A glutamate, set in a helix among hydrophobic side chains, was the most distinctive residue of this site on a HicB family protein from Eubacteriales. The binder was an antibody Fv, with residues numbered sequentially along each chain. All structures and binding effects described here were computed, and none was measured.

Target sequence: MKNNYTYPAKIKRTVEEIVLEFVDFPNVIAIANSEEGLIEIAQEALALSILDCMDQGKEPPSASVVEEGAVYVHVWLPYYKNMAKEVYVKKTVTIPQWLDILAKENNVNFSACLVKGIKEELGI

Starting binder: VH: EVQLVESGGGLVQPGGSLRLSCAASGFTFRRSWMHWVRQAPGKGLEWVARINTKYGYTRYADSVKGRFTISADTSKNTAYLQMNSLRAEDTAVYYCAKSDYATALAPLDVWGQGTLVTVSS VL: DIQMTQSPSSLSASVGDRVTITCRASQDVSFFRNNALAWYQQKPGKAPKLLIYWASNLQSGVPSRFSGSGSGTDFTLTISSLQPEDFATYYCQQTAIVPYTFGQGTKVEIK

Folding the sequences together gives this model.
């Protein structure tokens, strides 16, 4: 089982966007307004495409060799496998009783609030 | 099950404002492009706007640029369309739809039921 | 903006007929190596449903009697054997260049 994948891609700048297309996954295209986001989008798109091949019981295509104009995008697949599952775990927490009463009276979703709070703390 | 549910439609006077919501479930919202598409009564489909839910990259149709703002809140799995300076020609059923993150030019594979916006002079 | 023109605007056909609908773009809708063209079905009072993406790829759960073909500027949706549930309006859409324009629609009526 391979964990590391690298594939060639080509970048094209249009009037308002930067676009990345994978040579070996022609339906996989990443689009960003800037170079900063492009690579992250490209890596996620590539990883999802590789995982889709595996879910179908297929090997992903062999990486092509491109002589000119290619950038190479690398993914460590285990990172994306964990993110794709969206596994939920139970956590036991305590909150002040007055807050518990108010939250229940207003039909607050405790799990959603906890997830939101953690994301804000992590800056994600 | 993948689901999109629009809300916030209604009757509004010309020049008014309205905010539409699109609540998403059953898929990874932060890995999607969200779109708004509208359909005037008895007419065809018109693409309005899109957003990358993670990075906030937006694009708009010229007919709404400067008046409409698409946004997304990943903590609520919800996209929004803020519509300002509404005109009679904005009267339509407004659909939200998604496309896959991996193929950003991908088609709109899941649609909501639509919410009616009526702008009546 | 790319203009998308469908033909015919409407048609009537019998169950079992082969139906073809064409879509013409005012300019090439290739994006890199892909034809950024989709087909949707919309029944009255319902949201559109994706049938075909990237000109010829059948969306999951769509019956195999639907197929798409074409490239560049000229595209065709084919229903090989029309069924009663195929009564609907069909739209093409390009996603190569913002704004992502739709064709005007083709209404298919069953006799």
């Amino acid at each position: 089982m391979k964990n590391n994948y690298t594939y060639p891609a080509k970048i094209k700048r249009t009037v308002e966007e930067i676009v990345l297309e994978f040579v070996d996954f022609p339906n996989v295209i990443a689009i960003a307004n800037s170079e900063e986001g492009l690579i992250e989008i490209a890596q996620e798109a590539l990883a999802l495409s590789i995982l889709d091949c595996m879910d179908q019981g297929k090997e992903p295509p062999s990486a092509s060799v491109v002589e000119e104009g290619a950038v190479y995008v690398h993914v460590w697949l285990p990172y994306y496998k964990n993110m794709a599952k969206e596994v939920y775990v139970k956590k036991t927490v305590t909150i002040p009783q007055w807050l518990d009463i108010l939250a229940k009276e207003n039909n607050v979703n405790f799990s959603a609030c906890l997830v939101k709070g953690i994301k804000e703390e992590l800056g994600i | 099950e993948v689901q999109l549910v629009e809300s916030g439609g209604g009757l509004v006077q010309p020049g008014g404002s309205l905010r539409l919501s699109c609540a998403a479930s059953g898929f990874t919202f932060r890995r999607s492009w969200m779109h708004w598409v509208r359909q005037a009564p008895g007419k065809g489909l018109e693409w309005v706007a899109r957003i990358n839910t993670k990075y906030g990259y937006t694009r708009y149709a010229d007919s709404v640029k400067g008046r409409f703002t698409i946004s997304a809140d990943t903590s609520k799995n919800t996209a929004y369309l803020q519509m300002n300076s509404l005109r009679a020609e904005d009267t339509a059923v407004y659909y939200c739809a998604k496309s896959d993150y991996a193929t950003a030019l991908a088609p709109l594979d899941v649609w909501g039921q639509g919410t009616l916006v009526t702008v009546s002079s | 903006d790319i203009q998308m023109t469908q033909s015919p605007s409407s048609l009537s056909a019998s169950v079992g007929d082969r139906v073809t609908i064409t879509c013409r773009a005012s300019q090439d809708v290739s994006f890199f190596r892909n034809n950024a063209l989709a087909w949707y079905q919309q029944k009255p009072g319902k949201a559109p449903k994706l049938l075909i993406y990237w000109a010829s790829n059948l969306q999951s759960g769509v019956p195999s009697r639907f197929s798409g073909s074409g490239s560049g500027t000229d595209f065709t949706l084919t229903i090989s054997s029309l069924q009663p549930e195929d009564f609907a309006t069909y739209y093409c859409q390009q996603t190569a260049i913002v704004p992502y324009t739709f064709g005007q629609g083709t209404k298919v009526e069953i006799k």

In the presence of heavy-chain p.Arg31Ser+p.Tyr55Phe+p.Ala102Gly, predicted binding was diminished relative to the starting design. Arg31 had rested against target Met83, Tyr55 had hydrogen-bonded to target Glu40 and touched Ile41, and Ala102 had met target Ala45 and Leu48. Each edit removed atoms from a contact, but the variant could not be placed reliably and no single cause could be assigned.

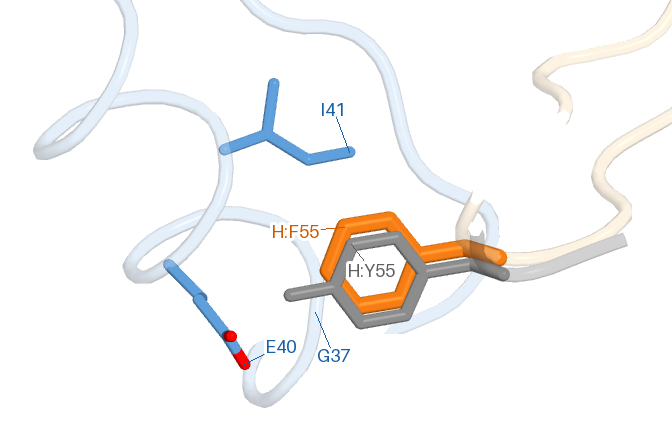
Heavy-chain p.Tyr55Phe near target Glu40 and Ile41, with the old side chain gray, the new one orange and target residues blue. Throughout, dashed lines are the polar contacts of just the one model drawn; a bond that most other predictions lack is treated as absent in the text.

The variant with heavy-chain p.Lys54Leu+p.Tyr101Phe and light-chain p.Arg33Ile lost predicted affinity. Lys54 and Arg33 had formed salt bridges with target Glu44 and Glu21, respectively, and Tyr101 had lain against target Ile41 and Glu44. No dependable binding mode emerged. Removing positive charges from an acidic site was a plausible, untested explanation.

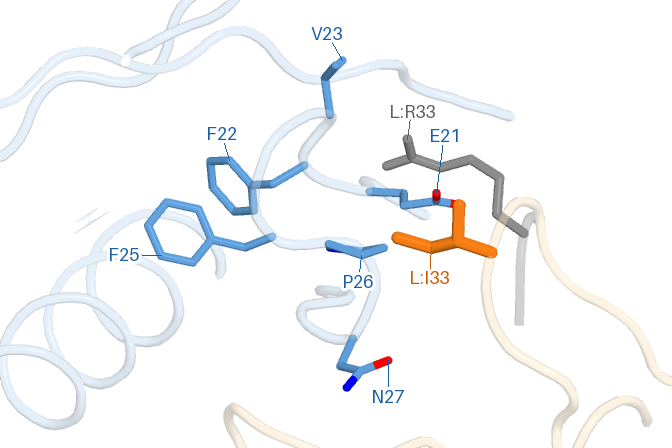
Light-chain p.Arg33Ile, laid onto the earlier pose, near target Glu21, Val23 and Pro26.

The modelled effect of heavy-chain p.Trp33Tyr+p.Ala102Val on binding, judged against the starting design, was a reduction. Trp33 had covered target Ile31, and Ala102 had faced the target helix at Ala45 and Leu48. One side chain shrank while the other grew, and the complex was too uncertain to show which change mattered.

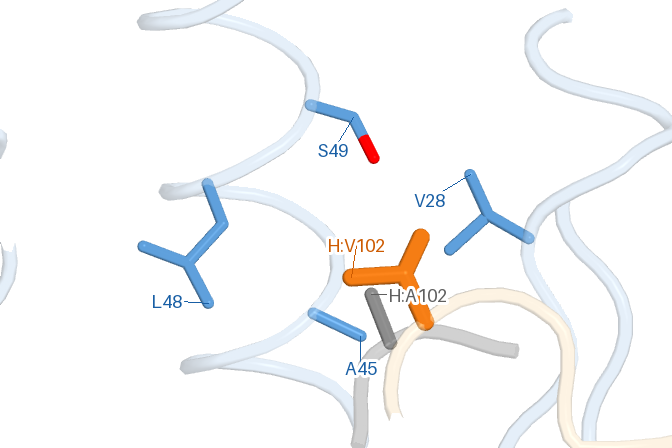
Heavy-chain p.Ala102Val near target Val28, Ala45 and Leu48.

The heavy-chain p.Leu105Trp variant was predicted to engage the target less strongly than the starting design did. Leu105, in CDR-H3, had made a hydrophobic contact with Ile31 on a target strand. The rigid indole may have been too bulky there, although no trustworthy structure confirmed a clash.

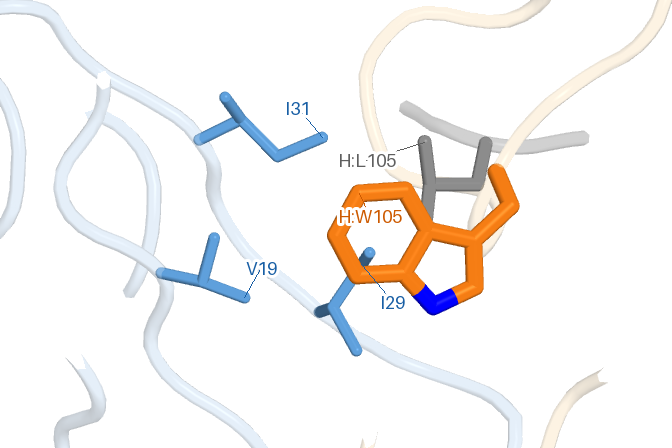
Heavy-chain p.Leu105Trp near target Val19, Ile29 and Ile31.

Heavy-chain p.Thr28Lys was examined next, and it diminished computed binding. Thr28, in CDR-H1, had touched target Glu86 and hydrogen-bonded to it. Lysine offered a complementary charge, but the variant's position on the target was unresolved. A short hydroxyl-bearing side chain may have fitted this spacing better.

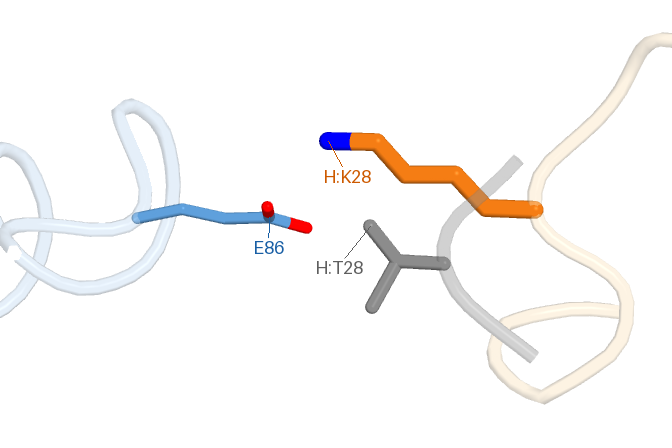
Heavy-chain p.Thr28Lys beside target Glu86.

For heavy-chain p.Thr28His+p.Tyr55Lys with light-chain p.Phe32Tyr, the model indicated impaired binding. The edits replaced the hydrogen-bond partners of target Glu86 and Glu40 and added a hydroxyl to the ring that had lain across target Lys12, Val19 and Glu21. With no credible arrangement of the complex, their effects could not be separated.

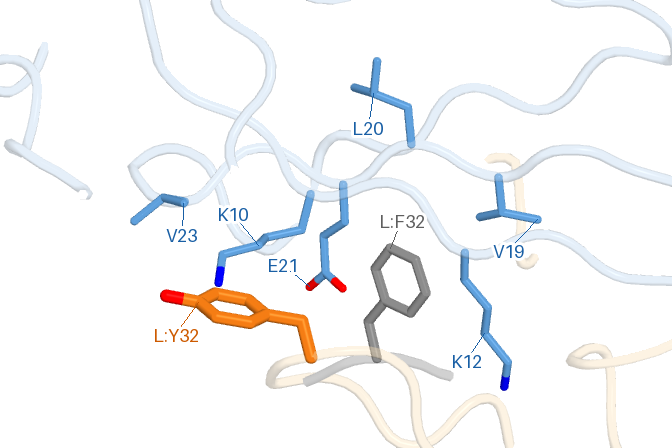
Light-chain p.Phe32Tyr near target Lys12, Val19 and Glu21.

With light-chain p.Trp54Leu, binding appeared weaker in the prediction. Trp54, in CDR-L2, had leaned on Asn27 in a target loop. Leucine probably could not reproduce the broad, flat surface of the indole, though the variant's contacts remained undetermined.

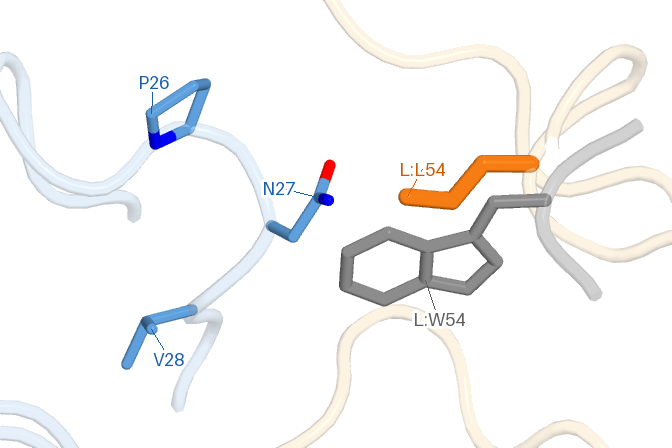
Light-chain p.Trp54Leu near target Pro26 and Asn27.

The light-chain p.Asn34Asp variant lost modelled affinity. Asn34, in CDR-L1, had hydrogen-bonded to the backbone of target Pro26. Aspartate cannot ordinarily donate to a carbonyl and brings negative charge to an acidic target, which may explain why no settled pose was found. The starting design remained the best design so far.

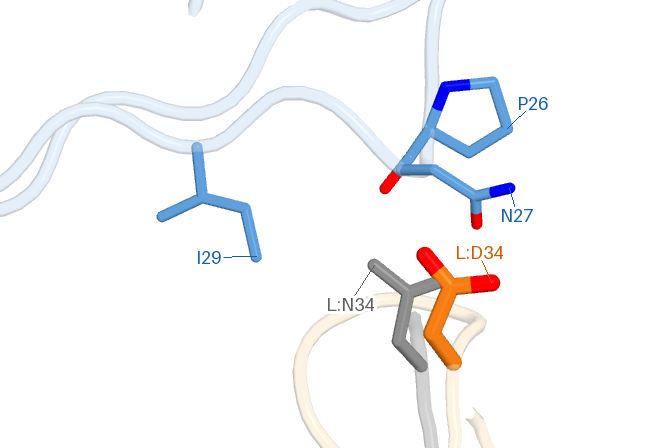
Light-chain p.Asn34Asp, laid onto the earlier pose, near target Pro26 and Asn27.

The predicted effect of heavy-chain p.Arg31Leu+p.Tyr57Gln with light-chain p.Phe31Leu was an improvement. Heavy-chain Leu31 met target Leu48, a hydrophobic match, where arginine had met Met83. Gln57 kept the contacts with target Ala32 and Asn33 and added a hydrogen bond to the latter's backbone. Light-chain Leu31 held target Val19 but gave up Ile29. Elsewhere, heavy-chain Arg30 and Arg50 gained hydrogen bonds to target Met83 and Asn33, while heavy-chain Tyr55 lost target Glu40 and heavy-chain Arg59 lost its salt bridge to target Glu17. No edit could be credited alone, and all three were carried forward.

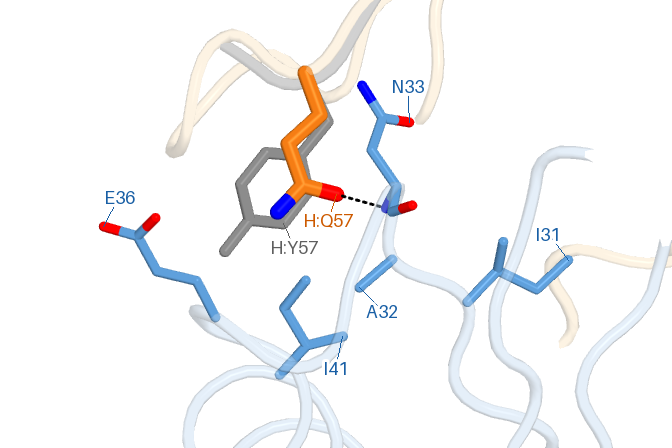
Heavy-chain p.Tyr57Gln near target Ala32 and Asn33, with the old binder laid onto the new pose.

The heavy-chain p.Asn52Gly variant was expected to engage the target far less strongly than the best design so far. Asn52 had only grazed target Ile41, so direct contacts did not explain so large a loss. Glycine may have loosened CDR-H2, but the complex was too poorly defined to tell.

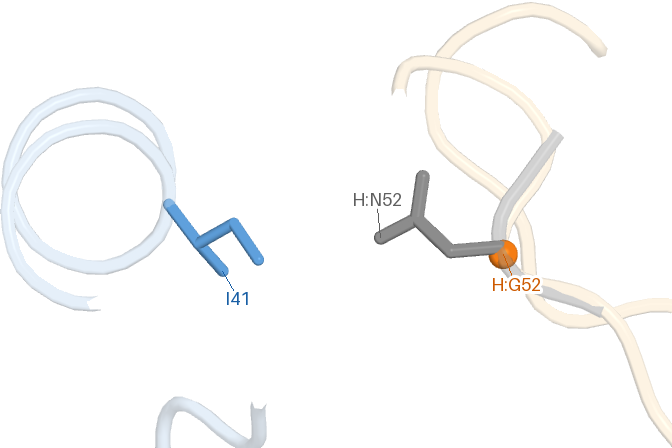
Heavy-chain p.Asn52Gly, laid onto the earlier pose, near target Ile41.

When heavy-chain p.Thr103Asn was examined, predicted binding was enhanced. Thr103 had only brushed target Asn27 and Ile29, whereas asparagine sat against both and hydrogen-bonded to the Asn27 backbone. Heavy-chain Ala104 gained a main-chain hydrogen bond with target Ile29, and heavy-chain Tyr101 reached target Leu48, although light-chain Tyr100 lost its bond to target Glu17. The longer amide apparently helped seat CDR-H3 along the target strand, and the edit was kept.

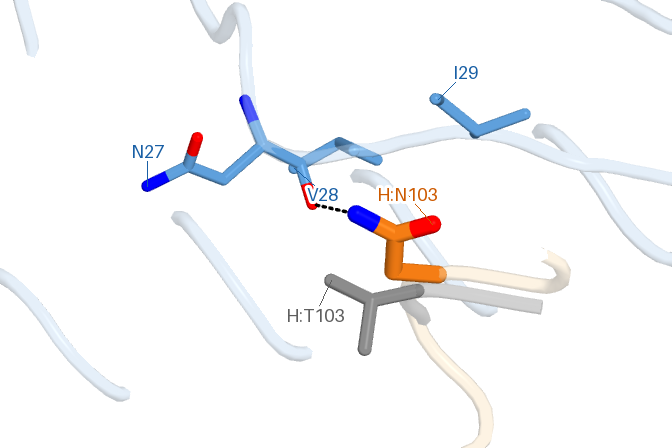
Heavy-chain p.Thr103Asn near target Asn27, Val28 and Ile29.

The model output for heavy-chain p.Tyr101Phe+p.Ala102Val was improved binding. Phe101 gave up the tyrosine's hydrogen bond to target Glu44 but added Ala45 to its contacts with Ile41, Glu44 and Leu48. Val102 shifted from target Ala45 to Leu48 and retained a main-chain bond with Ile29. Heavy-chain Arg30 gained a salt bridge to target Glu44, while light-chain Asn34 lost its bond to target Pro26. Fuller nonpolar coverage of the helix probably helped, and the pair was retained. Both edits had appeared in poorer designs, so their value seemed to depend on the accompanying residues.

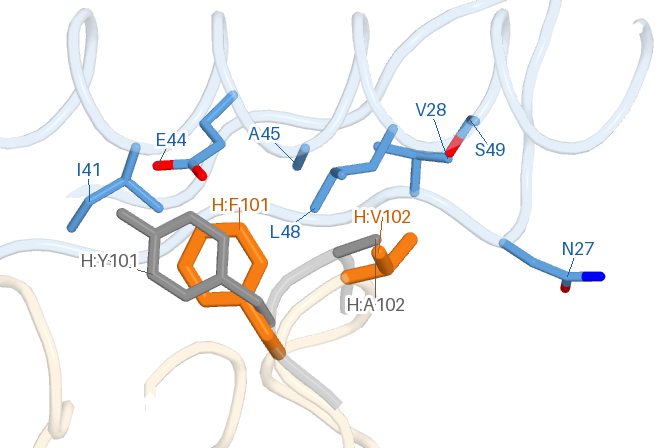
Heavy-chain p.Tyr101Phe+p.Ala102Val near target Ile41, Glu44, Ala45 and Leu48.

In the presence of heavy-chain p.Tyr55Phe+p.Phe101Tyr, modelled binding fell below that of the best design so far. Phe55 still touched target Glu40 and Ile41 but could not hydrogen-bond to Glu44. Tyr101 supplied such a bond, yet lost target Ile41 and Ala45. The hydroxyl thus seemed better placed at position 55, though the two edits were not separated.

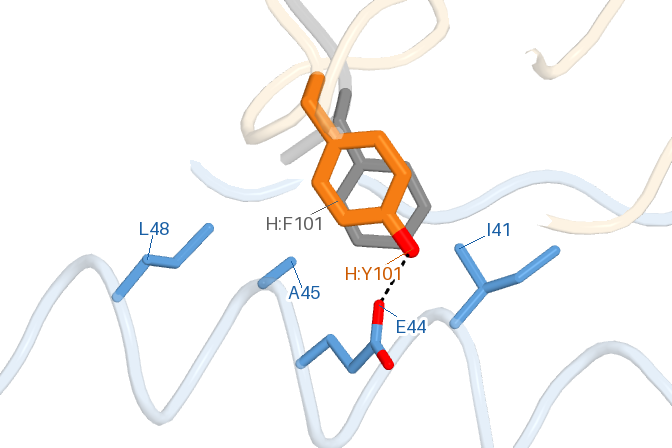
Heavy-chain p.Phe101Tyr near target Ile41, Glu44, Ala45 and Leu48, with the old binder laid onto the new pose.

The variant combining heavy-chain p.Val102Ile with light-chain p.Phe32Val+p.Asn34Asp lost computed affinity. Ile102 kept the valine's contacts and added target Val28. However, Phe32 had spanned target Lys10, Ile11, Lys12, Val19, Leu20 and Glu21, whereas Val32 reached only Glu21. Asp34 made no lasting contact where asparagine had made faint ones, and light-chain Leu31 lost target Lys12 and Val19. The retreat of CDR-L1 from the strands probably outweighed any gain in CDR-H3.

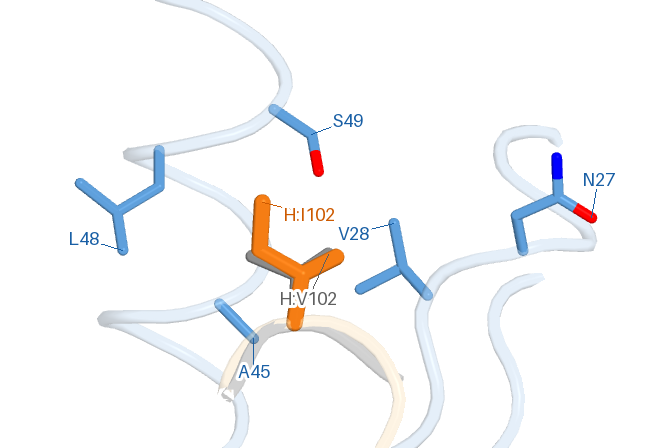
Heavy-chain p.Val102Ile near target Val28, Ala45 and Leu48, with the old binder laid onto the new pose.

Judged against the best design so far, the predicted effect of heavy-chain p.Trp33Tyr alone was an improvement, and the edit was kept. Both rings rested on target Ile31, so the contacts did not explain the gain. The same edit had fared poorly alongside heavy-chain p.Ala102Val in the starting design, again suggesting that context mattered.

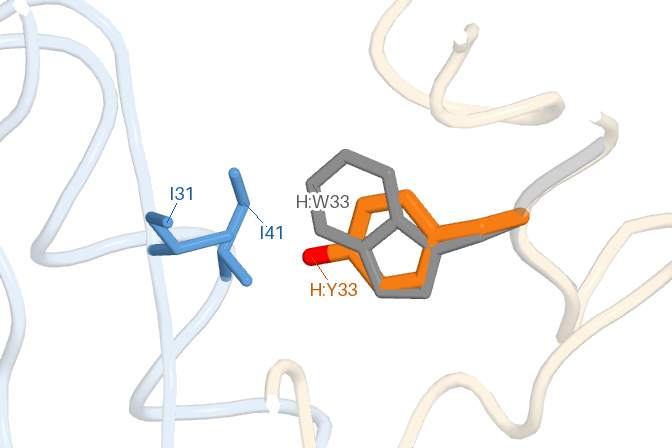
Heavy-chain p.Trp33Tyr near target Ile31 and Ile41, with the old binder laid onto the new pose.

The heavy-chain p.Thr53Val+p.Arg59Lys+p.Ala106Ser variant was predicted to engage the target more strongly than the best design so far, and it was adopted. Lys59 preserved the salt bridge and backbone hydrogen bond to target Glu16, and it still touched Glu17 without bridging to it. Positions 53 and 106 made no persistent target contact before or after. The contacts did not account for the gain, which may have arisen within the binder's loops.

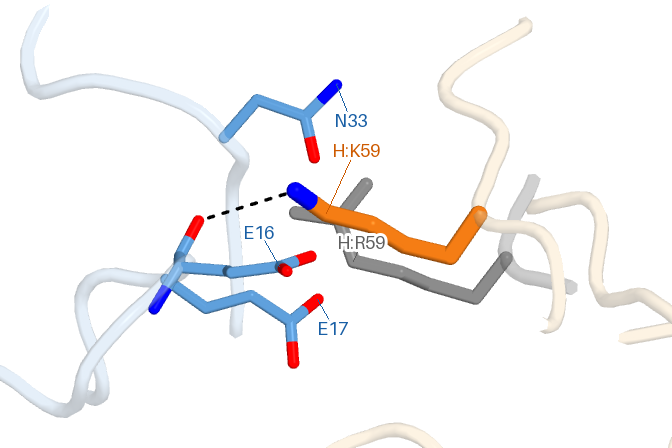
Heavy-chain p.Arg59Lys near target Glu16, Glu17 and Asn33.

That design was the best overall, with a confidently modelled interface and far better predicted binding than the start. It carried heavy-chain p.Arg31Leu+p.Trp33Tyr+p.Thr53Val+p.Tyr57Gln+p.Arg59Lys+p.Tyr101Phe+p.Ala102Val+p.Thr103Asn+p.Ala106Ser and light-chain p.Phe31Leu.

Final binder: VH: EVQLVESGGGLVQPGGSLRLSCAASGFTFRLSYMHWVRQAPGKGLEWVARINVKYGQTKYADSVKGRFTISADTSKNTAYLQMNSLRAEDTAVYYCAKSDFVNALSPLDVWGQGTLVTVSS VL: DIQMTQSPSSLSASVGDRVTITCRASQDVSLFRNNALAWYQQKPGKAPKLLIYWASNLQSGVPSRFSGSGSGTDFTLTISSLQPEDFATYYCQQTAIVPYTFGQGTKVEIK

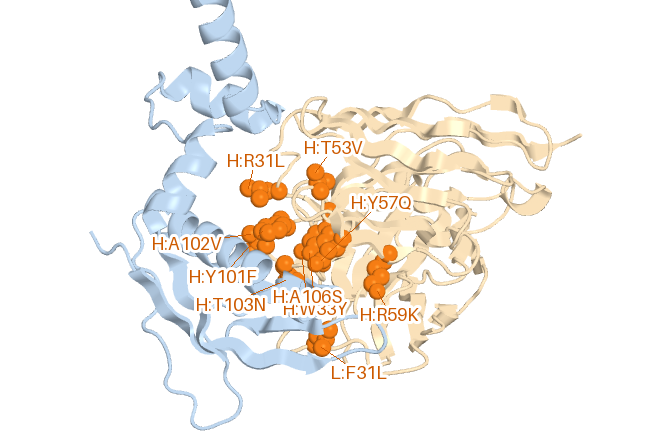
The whole final complex, with the target pale blue, the binder pale orange and side chains that differ from the start as orange spheres.

Overall, the predictions favored nonpolar coverage of target Ile41, Ala45 and Leu48, supplied by heavy-chain Leu31, Phe101 and Val102, with heavy-chain Lys54 and Tyr55 providing charge and a hydroxyl for target Glu44. Along target Asn27 to Ile31, they favored main-chain pairing with CDR-H3, an amide at heavy-chain 103, leucine at 105 and tyrosine at 33. At the edges, heavy-chain Gln57 bonded to the backbone of target Asn33, and the basic heavy-chain Arg50 and Lys59 paired with target Glu17 and Glu16. Light-chain Phe32 spread an aromatic face over target Lys12, Val19 and Glu21, while light-chain Arg33, Asn34 and Trp54 held the target loop from Val23 to Asn27.

The predictions disfavored glycine at heavy-chain 52 most strongly. They also argued against tryptophan at heavy-chain 105, lysine at heavy-chain 28, aspartate at light-chain 34 and leucine at light-chain 54. Designs that replaced heavy-chain Tyr55 or light-chain Phe32 also fared worse, although those edits were only ever tested in combination.